Antibody Fv variants against a Planctomycetota monooxygenase

The site on this antibiotic biosynthesis monooxygenase, from a Planctomycetota bacterium, poses a problem of mixed chemistry. Aromatic and aliphatic side chains on its helices, loop and strand lie among acidic and basic ones. An antibody has to cover the nonpolar surface while leaving the charged groups with either water or a suitable partner. All structures and binding effects described here come from computation, and none has been measured.

Target sequence: MRIIIAEMKAAPGKRAQLIDLLNGMLEPSRMEPGCISYRYFFSSEDPDLVHFYEQWQNQAAIDEHFASDHFRDLGVRIPDLIISGPDIRIYDAAPVEPAIS

Starting Fv: VH: DVQLQESGPSLVKPSQTLSLTCSVTGDSVSSGKWSWIRKFPGNRLEYMGFVNSRGRTFYNPSLKSRISITRDTSKNQYYLDLNSVTTEDTATYYCANEDLEYWGQGTLVTVSA VL: DIVLTQSPATLSVTPGNSVSLSCRASQSVSLQVHWYQQKSHESPRLLIKYVLFRTSGIPSRFSGSGSGTDFTLSINSVETEDFGMYFCQQSYDEHLTFGGGTKLEIK

In silico complex, binder last:
Amino acid sequence: MRIIIAEMKAAPGKRAQLIDLLNGMLEPSRMEPGCISYRYFFSSEDPDLVHFYEQWQNQAAIDEHFASDHFRDLGVRIPDLIISGPDIRIYDAAPVEPAIS
Amino acid sequence: DVQLQESGPSLVKPSQTLSLTCSVTGDSVSSGKWSWIRKFPGNRLEYMGFVNSRGRTFYNPSLKSRISITRDTSKNQYYLDLNSVTTEDTATYYCANEDLEYWGQGTLVTVSA
Amino acid sequence: DIVLTQSPATLSVTPGNSVSLSCRASQSVSLQVHWYQQKSHESPRLLIKYVLFRTSGIPSRFSGSGSGTDFTLSINSVETEDFGMYFCQQSYDEHLTFGGGTKLEIK
């Protein structure tokens, strides 16, 4: 399983437009066969800071996502709406059994 | 705005240690990763390494026995030490932030007898 | 080491024409490719991060494409200020590497 963590910051006065663009990513991304989960959050300490949390089956699923029309449309439109980012980190992840009693 | 500025000697003799300082404004060296990159004559860029928020380092394997990257959070600076230099270490040295988005202006260091 | 091979080494173009610069990785680097411009006596300037995302202040005539091993920087309608060196860089692992560069020059 692969985890993507992505962060970006909305430009002044662009938060609503950024939300509209990012909401447009949700259903198309979740409908991809290799998508396990796809969602974003705002920071409680910075209302303009967006944090994506995504789970993908494998690297091939991520490559298909990055090649998708909805991801490319995001790439064209997002630069005018943010002042920093995106900062994208990809992790290879497996569950670890907690040593709790 | 994040700004980085390199400082140090422009001329170093072979076998000596090259020591450079990067002064950072607009961000804190106590968070993120802070990098050194050099550009050789002939336009080849080489990543040298980083120091991170916990003091952990990564060093380019070709430099690992000679390189040290450290930081001083009280001065908001980080440092490059490159030991036992030769003329092949002549390059323009840059400091840069984690994503290599903000670079210093670069400082040319010549290694010559 | 992940090797990035840029081609061509030199690209001569008349202003107003469009160009594409190639970067090929020795292994898959996913979306972890970034493009820099460097003019004489200047520091590298980050143009595009993660293949696709122009950084603040970069004109829309610059665009990126690719994934995995093959990446392209496209400049639509080259302007005189665009001449200089272009480097790709991968961040797939901690040992960041750069391509050898493409020199974009006036024809």

Numbering runs sequentially along each chain and follows no antibody scheme. Antibody residues carry VH or VL, and residues without a chain label belong to the target.

In the starting model, VL does most of the work. In CDR-L1, VL S30 hydrogen bonds to Q59, and VL L31 rests against the helical F66 and F71. Framework residue VL K49 lies over the loop at G85 and P86 and forms a salt bridge with D87 on the strand. In CDR-L2, VL Y50 packs against I88 and hydrogen bonds to its backbone, VL L52 meets F71, VL F53 sits among F71, G75, I78 and P86, and VL R54 leans on P79. In CDR-H3, VH D99 is close to the like charge of D87. This design is the first lead.

Variant 1. Three VL replacements come together: S to F at position 30, Q to V at position 32 and K to F at position 49. The predicted effect is strongly negative. The complex cannot be modelled with confidence, so the new contacts are unknown. Phenylalanine can reproduce neither the hydrogen bond from VL S30 to Q59 nor the salt bridge from VL K49 to D87, while VL Q32 has no stable contact to lose. Those polar losses are plausible causes, but the three effects cannot be separated.

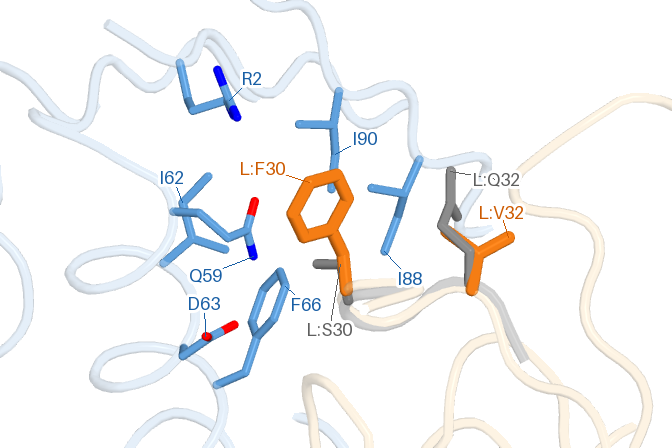
VL S to F at position 30 and Q to V at position 32 near target Q59, F66 and I90, with old side chains gray, new ones orange and target residues blue. In every panel, a dashed line is a polar contact in that particular model; the description keeps to bonds found in a majority of the models.

Variant 2. VL takes S to V at position 30, Y to F at position 50 and F to W at position 53. This variant scores below the starting design, and its placement on the target is uncertain. The replacements remove the hydroxyls at sites that hydrogen bond to Q59 and the I88 backbone, and they enlarge the ring between F71, G75, I78 and P86. Any of these could matter, and the lead is unchanged.

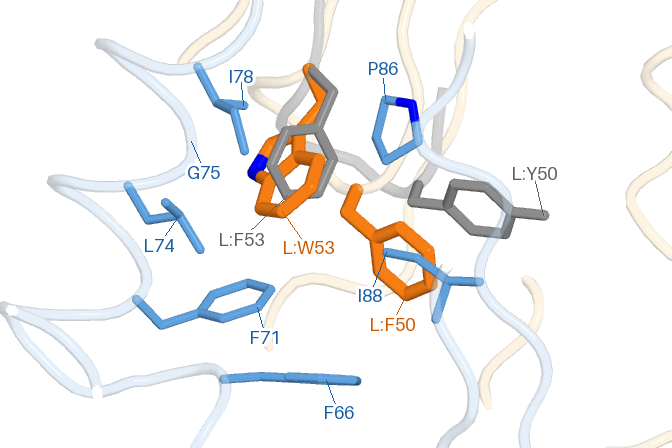
VL F to W at position 53 and Y to F at position 50, with target F71, I78, P86 and I88.

Variant 3. A single replacement in VL, Y to N at position 50, comes out far behind in the prediction. No reliable binding geometry emerges. Asparagine can hydrogen bond, but it is much shorter than tyrosine and has no ring to lay against I88. Polar character alone appears insufficient here.

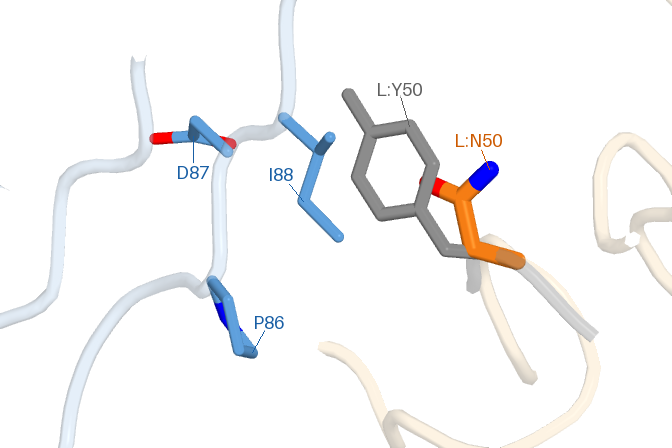
VL Y to N at position 50 beside target P86, D87 and I88.

Variant 4. With Q to F at position 32 of VL, the predicted effect is positive. The glutamine in this CDR-L1 position has no lasting partner, whereas the phenylalanine packs against I90 on the strand. Covering that aliphatic side chain probably outweighs the loss of contact between VL K49 and G85. This variant becomes the current lead.

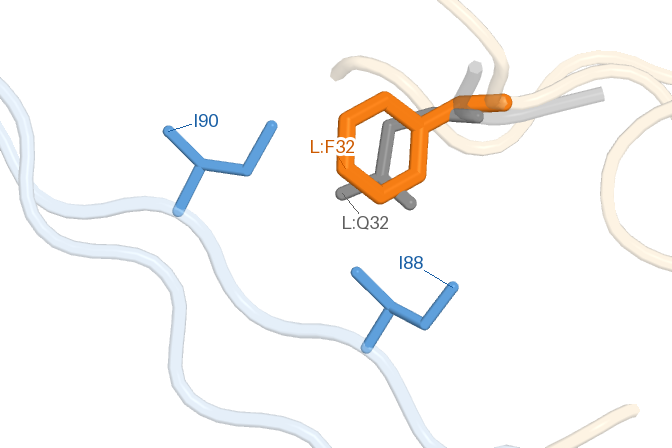
VL Q to F at position 32 with target I88 and I90.

Variant 5. Replacing S with P at position 30 of VL gives a design that scores below the current lead. Proline touches both Q59 and I90 but gives up the serine's hydrogen bond to Q59. The added packing seems a poor trade for that bond, and proline may also constrain CDR-L1. The serine stays.

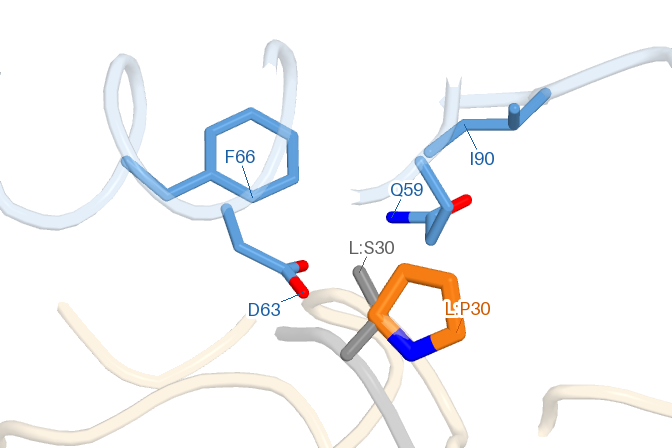
VL S to P at position 30 near target Q59, F66 and I90.

Variant 6. VL Y to F at position 50, this time alone, comes out ahead in the prediction. The hydrogen bond to the I88 backbone disappears, but the ring now lies along P86 and D87 as well as I88. The hydroxyl is evidently dispensable, and the ring may seat better without it. The same replacement appears in variant 2, where its companions or the different background may have masked its value. VL F50 joins VL F32 in the current lead.

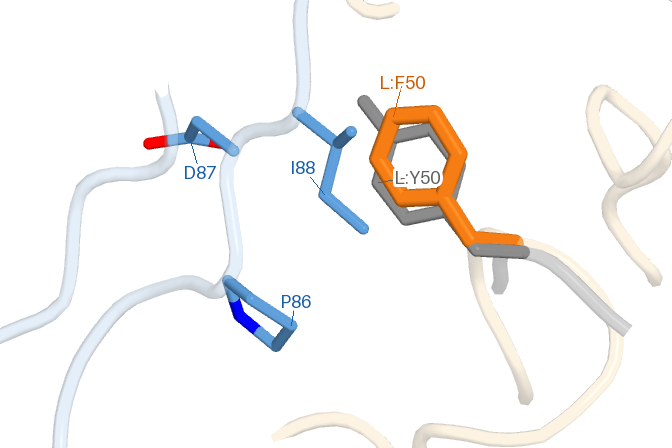
VL Y to F at position 50 alongside target P86, D87 and I88.

Variant 7. The replacement is F to K at position 32 of VL, and the variant scores far below the current lead. Lysine finds no stable partner, so the packing on I90 is gone. VL F50 also loses touch with D87, although VL K49 regains G85. A charged, flexible side chain seems badly suited to this nonpolar patch, and VL F32 is kept.

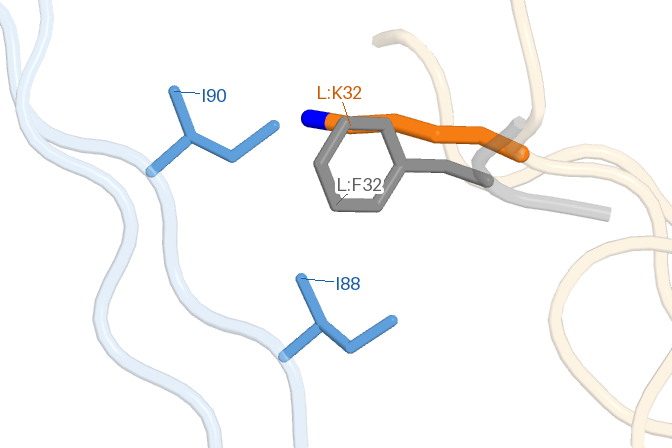
VL F to K at position 32 facing target I88 and I90.

Variant 8. For F to D at position 50 of VL, the predicted effect is strongly negative. Where the ring spans P86, D87 and I88, aspartate only grazes P86. VL F53 picks up a contact with I88, which does not compensate. Lost packing and a negative charge introduced near D87 are both likely contributors, and the lead stands.

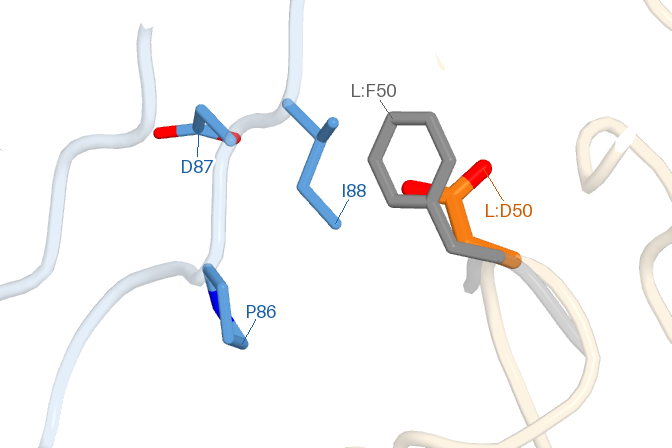
VL F to D at position 50 next to target P86, D87 and I88.

Variant 9. VH D to V at position 99 is combined with VL L to Y at position 52 and VL R to V at position 54. Together they come out behind in the prediction. VH V99 removes the like charge near D87 but makes little contact with it. VL Y52 keeps F71, adds R72 and hydrogen bonds to the F66 backbone, and VL K49 regains G85. Against that, VL V54 hardly reaches P79, and VL L31 loses F71. The losses on the helical side may outweigh the gains, but no single replacement can be blamed, and none is kept.

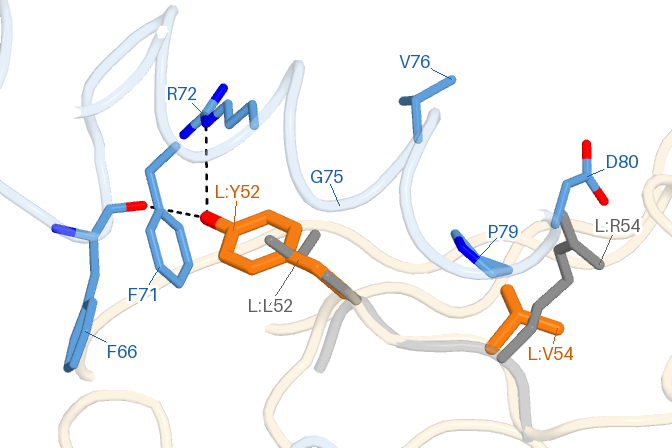
VL L to Y at position 52 and R to V at position 54, with target F66, F71, R72 and P79.

Variant 10. VL R to Y at position 54 scores below the current lead. Tyrosine extends the packing from P79 to G75 and V76, and VL F53 gains L74. Elsewhere, however, VL K49 loses its salt bridge with D87. That loss may explain the result, as may the removal of a positive charge near D80. VL R54 remains.

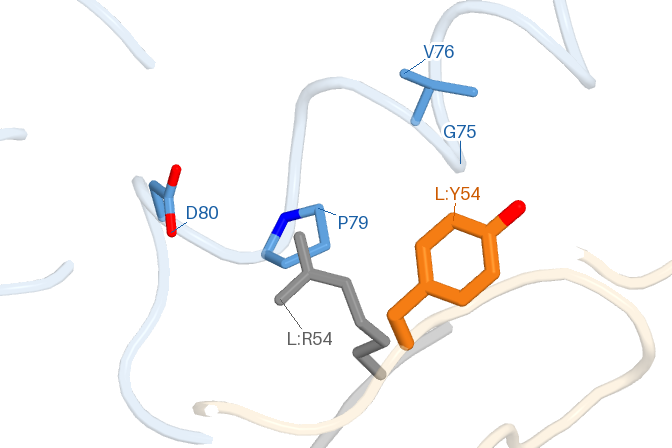
VL R to Y at position 54 against target G75, V76, P79 and D80.

Variant 11. Changing F to M at position 50 of VL leaves the design well behind in the prediction. Methionine keeps the contact with I88 but not those with P86 and D87. Taken with the asparagine and aspartate results, this suggests that the position needs a flat aromatic ring and that hydrophobicity alone is not enough. The lead keeps VL F50.

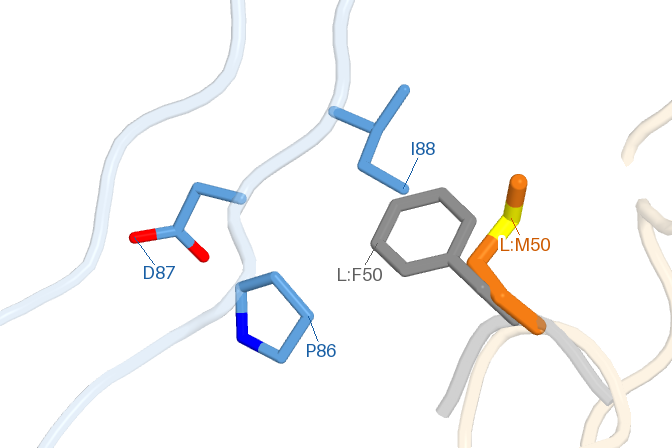
VL F to M at position 50 with target P86, D87 and I88.

Variant 12. The predicted effect of S to A at position 56 of VL is essentially neutral. Both side chains merely brush I83, so this end of CDR-L2 seems peripheral to the interface. The replacement is not carried forward.

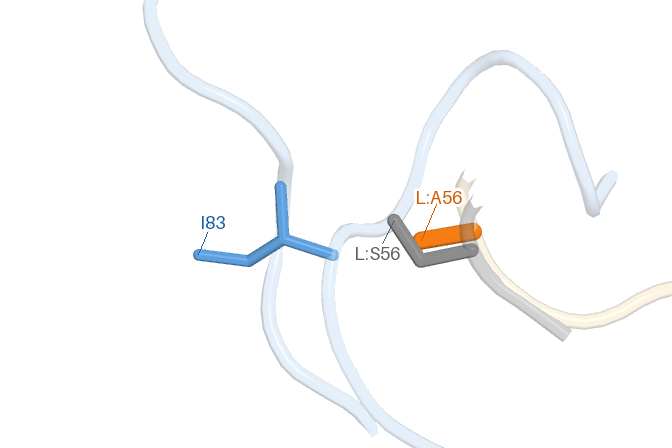
VL S to A at position 56 near target I83.

Variant 13. This variant combines VH D to K at position 99, VL L to I at position 31 and VL S to D at position 91. It scores above the current lead. VH K99 packs against D87 and forms a salt bridge with it, turning a like-charge pair into a complementary one. VL I31 keeps the leucine's contacts with F66 and F71, and VL K49 gains packing on G85 and P86. Position 91 in CDR-L3 has no consistent target contact before or after. The charge reversal is the most natural explanation, but it is not tested alone. All three replacements enter the current lead.

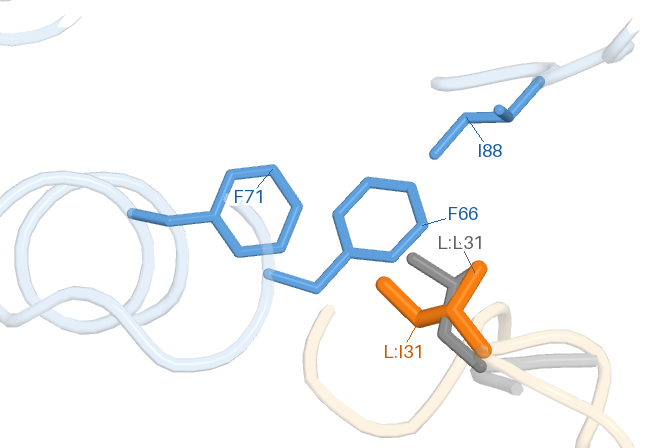
VL L to I at position 31 with target F66, F71 and I88.

Variant 14. With F to D at position 53 of VL, the design falls far behind in the prediction, and no trustworthy model of the complex results. The phenylalanine bridges helix and loop through F71, G75, I78 and P86. Aspartate would leave much of that space empty and place a charge in nonpolar surroundings, which probably accounts for the drop. VL F53 stays.

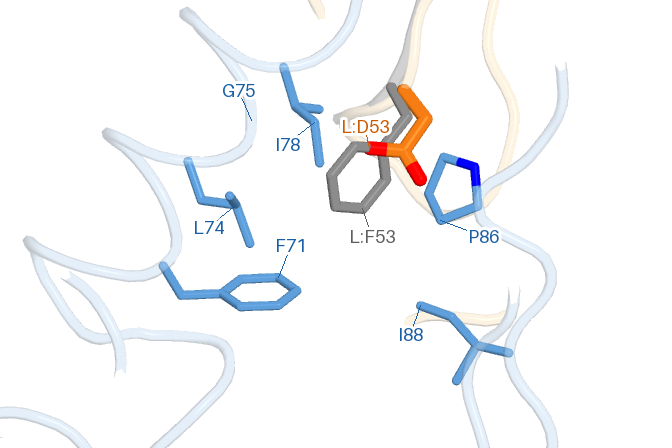
VL F to D at position 53, laid onto the earlier design's pose, among target F71, G75, I78 and P86.

Variant 15. VH R to K at position 56 scores about level with the current lead. Neither residue at this CDR-H2 position engages the target steadily, and the charge is conserved. VL K49 loses its contact with P86 at no evident cost. The lead is unchanged.

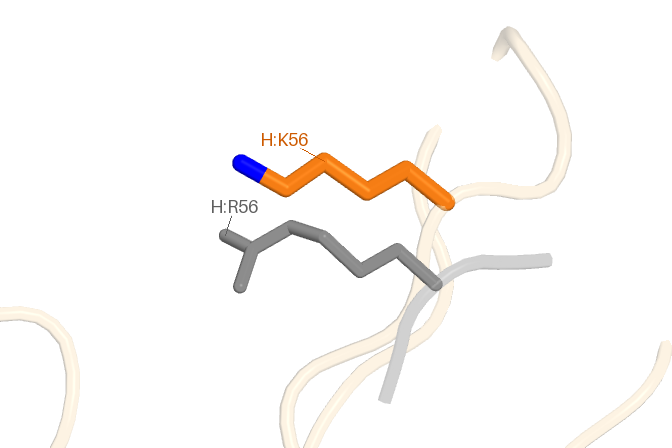
VH R to K at position 56, with no target residue close enough to be drawn.

Variant 16. VL receives S to T at position 30, F to Y at position 53 and R to Y at position 54. The predicted effect is strongly negative, and the binding geometry is unresolved. In the current lead, VL R54 both packs on P79 and forms a salt bridge with D80, which tyrosine cannot form. The variant also adds a hydroxyl to the ring beside I78 and a methyl group to the partner of Q59. Only the change at position 54 has been seen alone, in an earlier lead, so the size of the drop cannot be assigned.

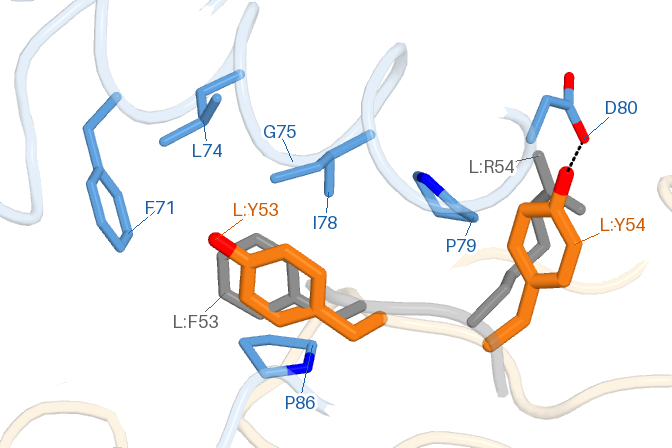
VL F to Y at position 53 and R to Y at position 54, with target F71, I78, P79 and D80.

The best design overall is variant 13, which scores far above the starting Fv and has a confidently predicted interface. It carries VH K99 and VL I31, F32, F50 and D91. Its model also shows the unchanged VH E98 in a salt bridge with R89.

Final Fv: VH: DVQLQESGPSLVKPSQTLSLTCSVTGDSVSSGKWSWIRKFPGNRLEYMGFVNSRGRTFYNPSLKSRISITRDTSKNQYYLDLNSVTTEDTATYYCANEKLEYWGQGTLVTVSA VL: DIVLTQSPATLSVTPGNSVSLSCRASQSVSIFVHWYQQKSHESPRLLIKFVLFRTSGIPSRFSGSGSGTDFTLSINSVETEDFGMYFCQQDYDEHLTFGGGTKLEIK

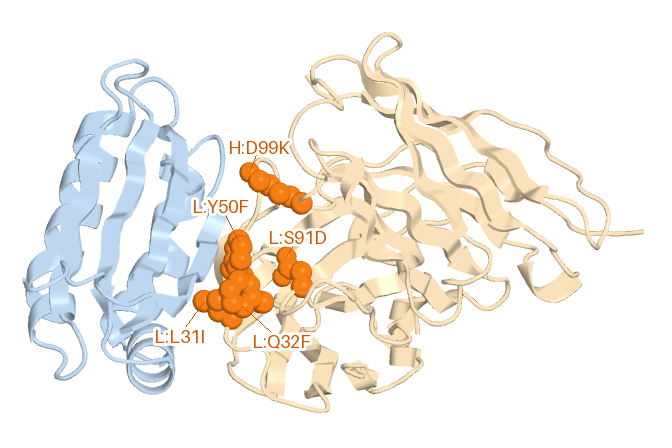
The whole final complex, with the target pale blue, the Fv pale orange and the side chains that differ from the start as orange spheres.

For this target, the predictions favor a nonpolar core built from VL. Phenylalanine suits VL position 32 against I90, position 50 along P86 to I88, and position 53 among F71, G75, I78 and P86. Aliphatic side chains at VL positions 31 and 52 cover the helical phenylalanines. Around this core, the favored design matches the polar groups: VL K49 and VH K99 with D87, VL R54 with D80, VH E98 with R89, and the small VL S30 with Q59. Several of these pairings are supported by the model without having been tested singly.

The predictions argue against charged side chains at VL positions 32, 50 and 53, and against giving up the ring at position 50, even for methionine. They also disfavor trading VL S30 or VL R54 for extra packing. Conservative changes at position 56 of either chain make little predicted difference.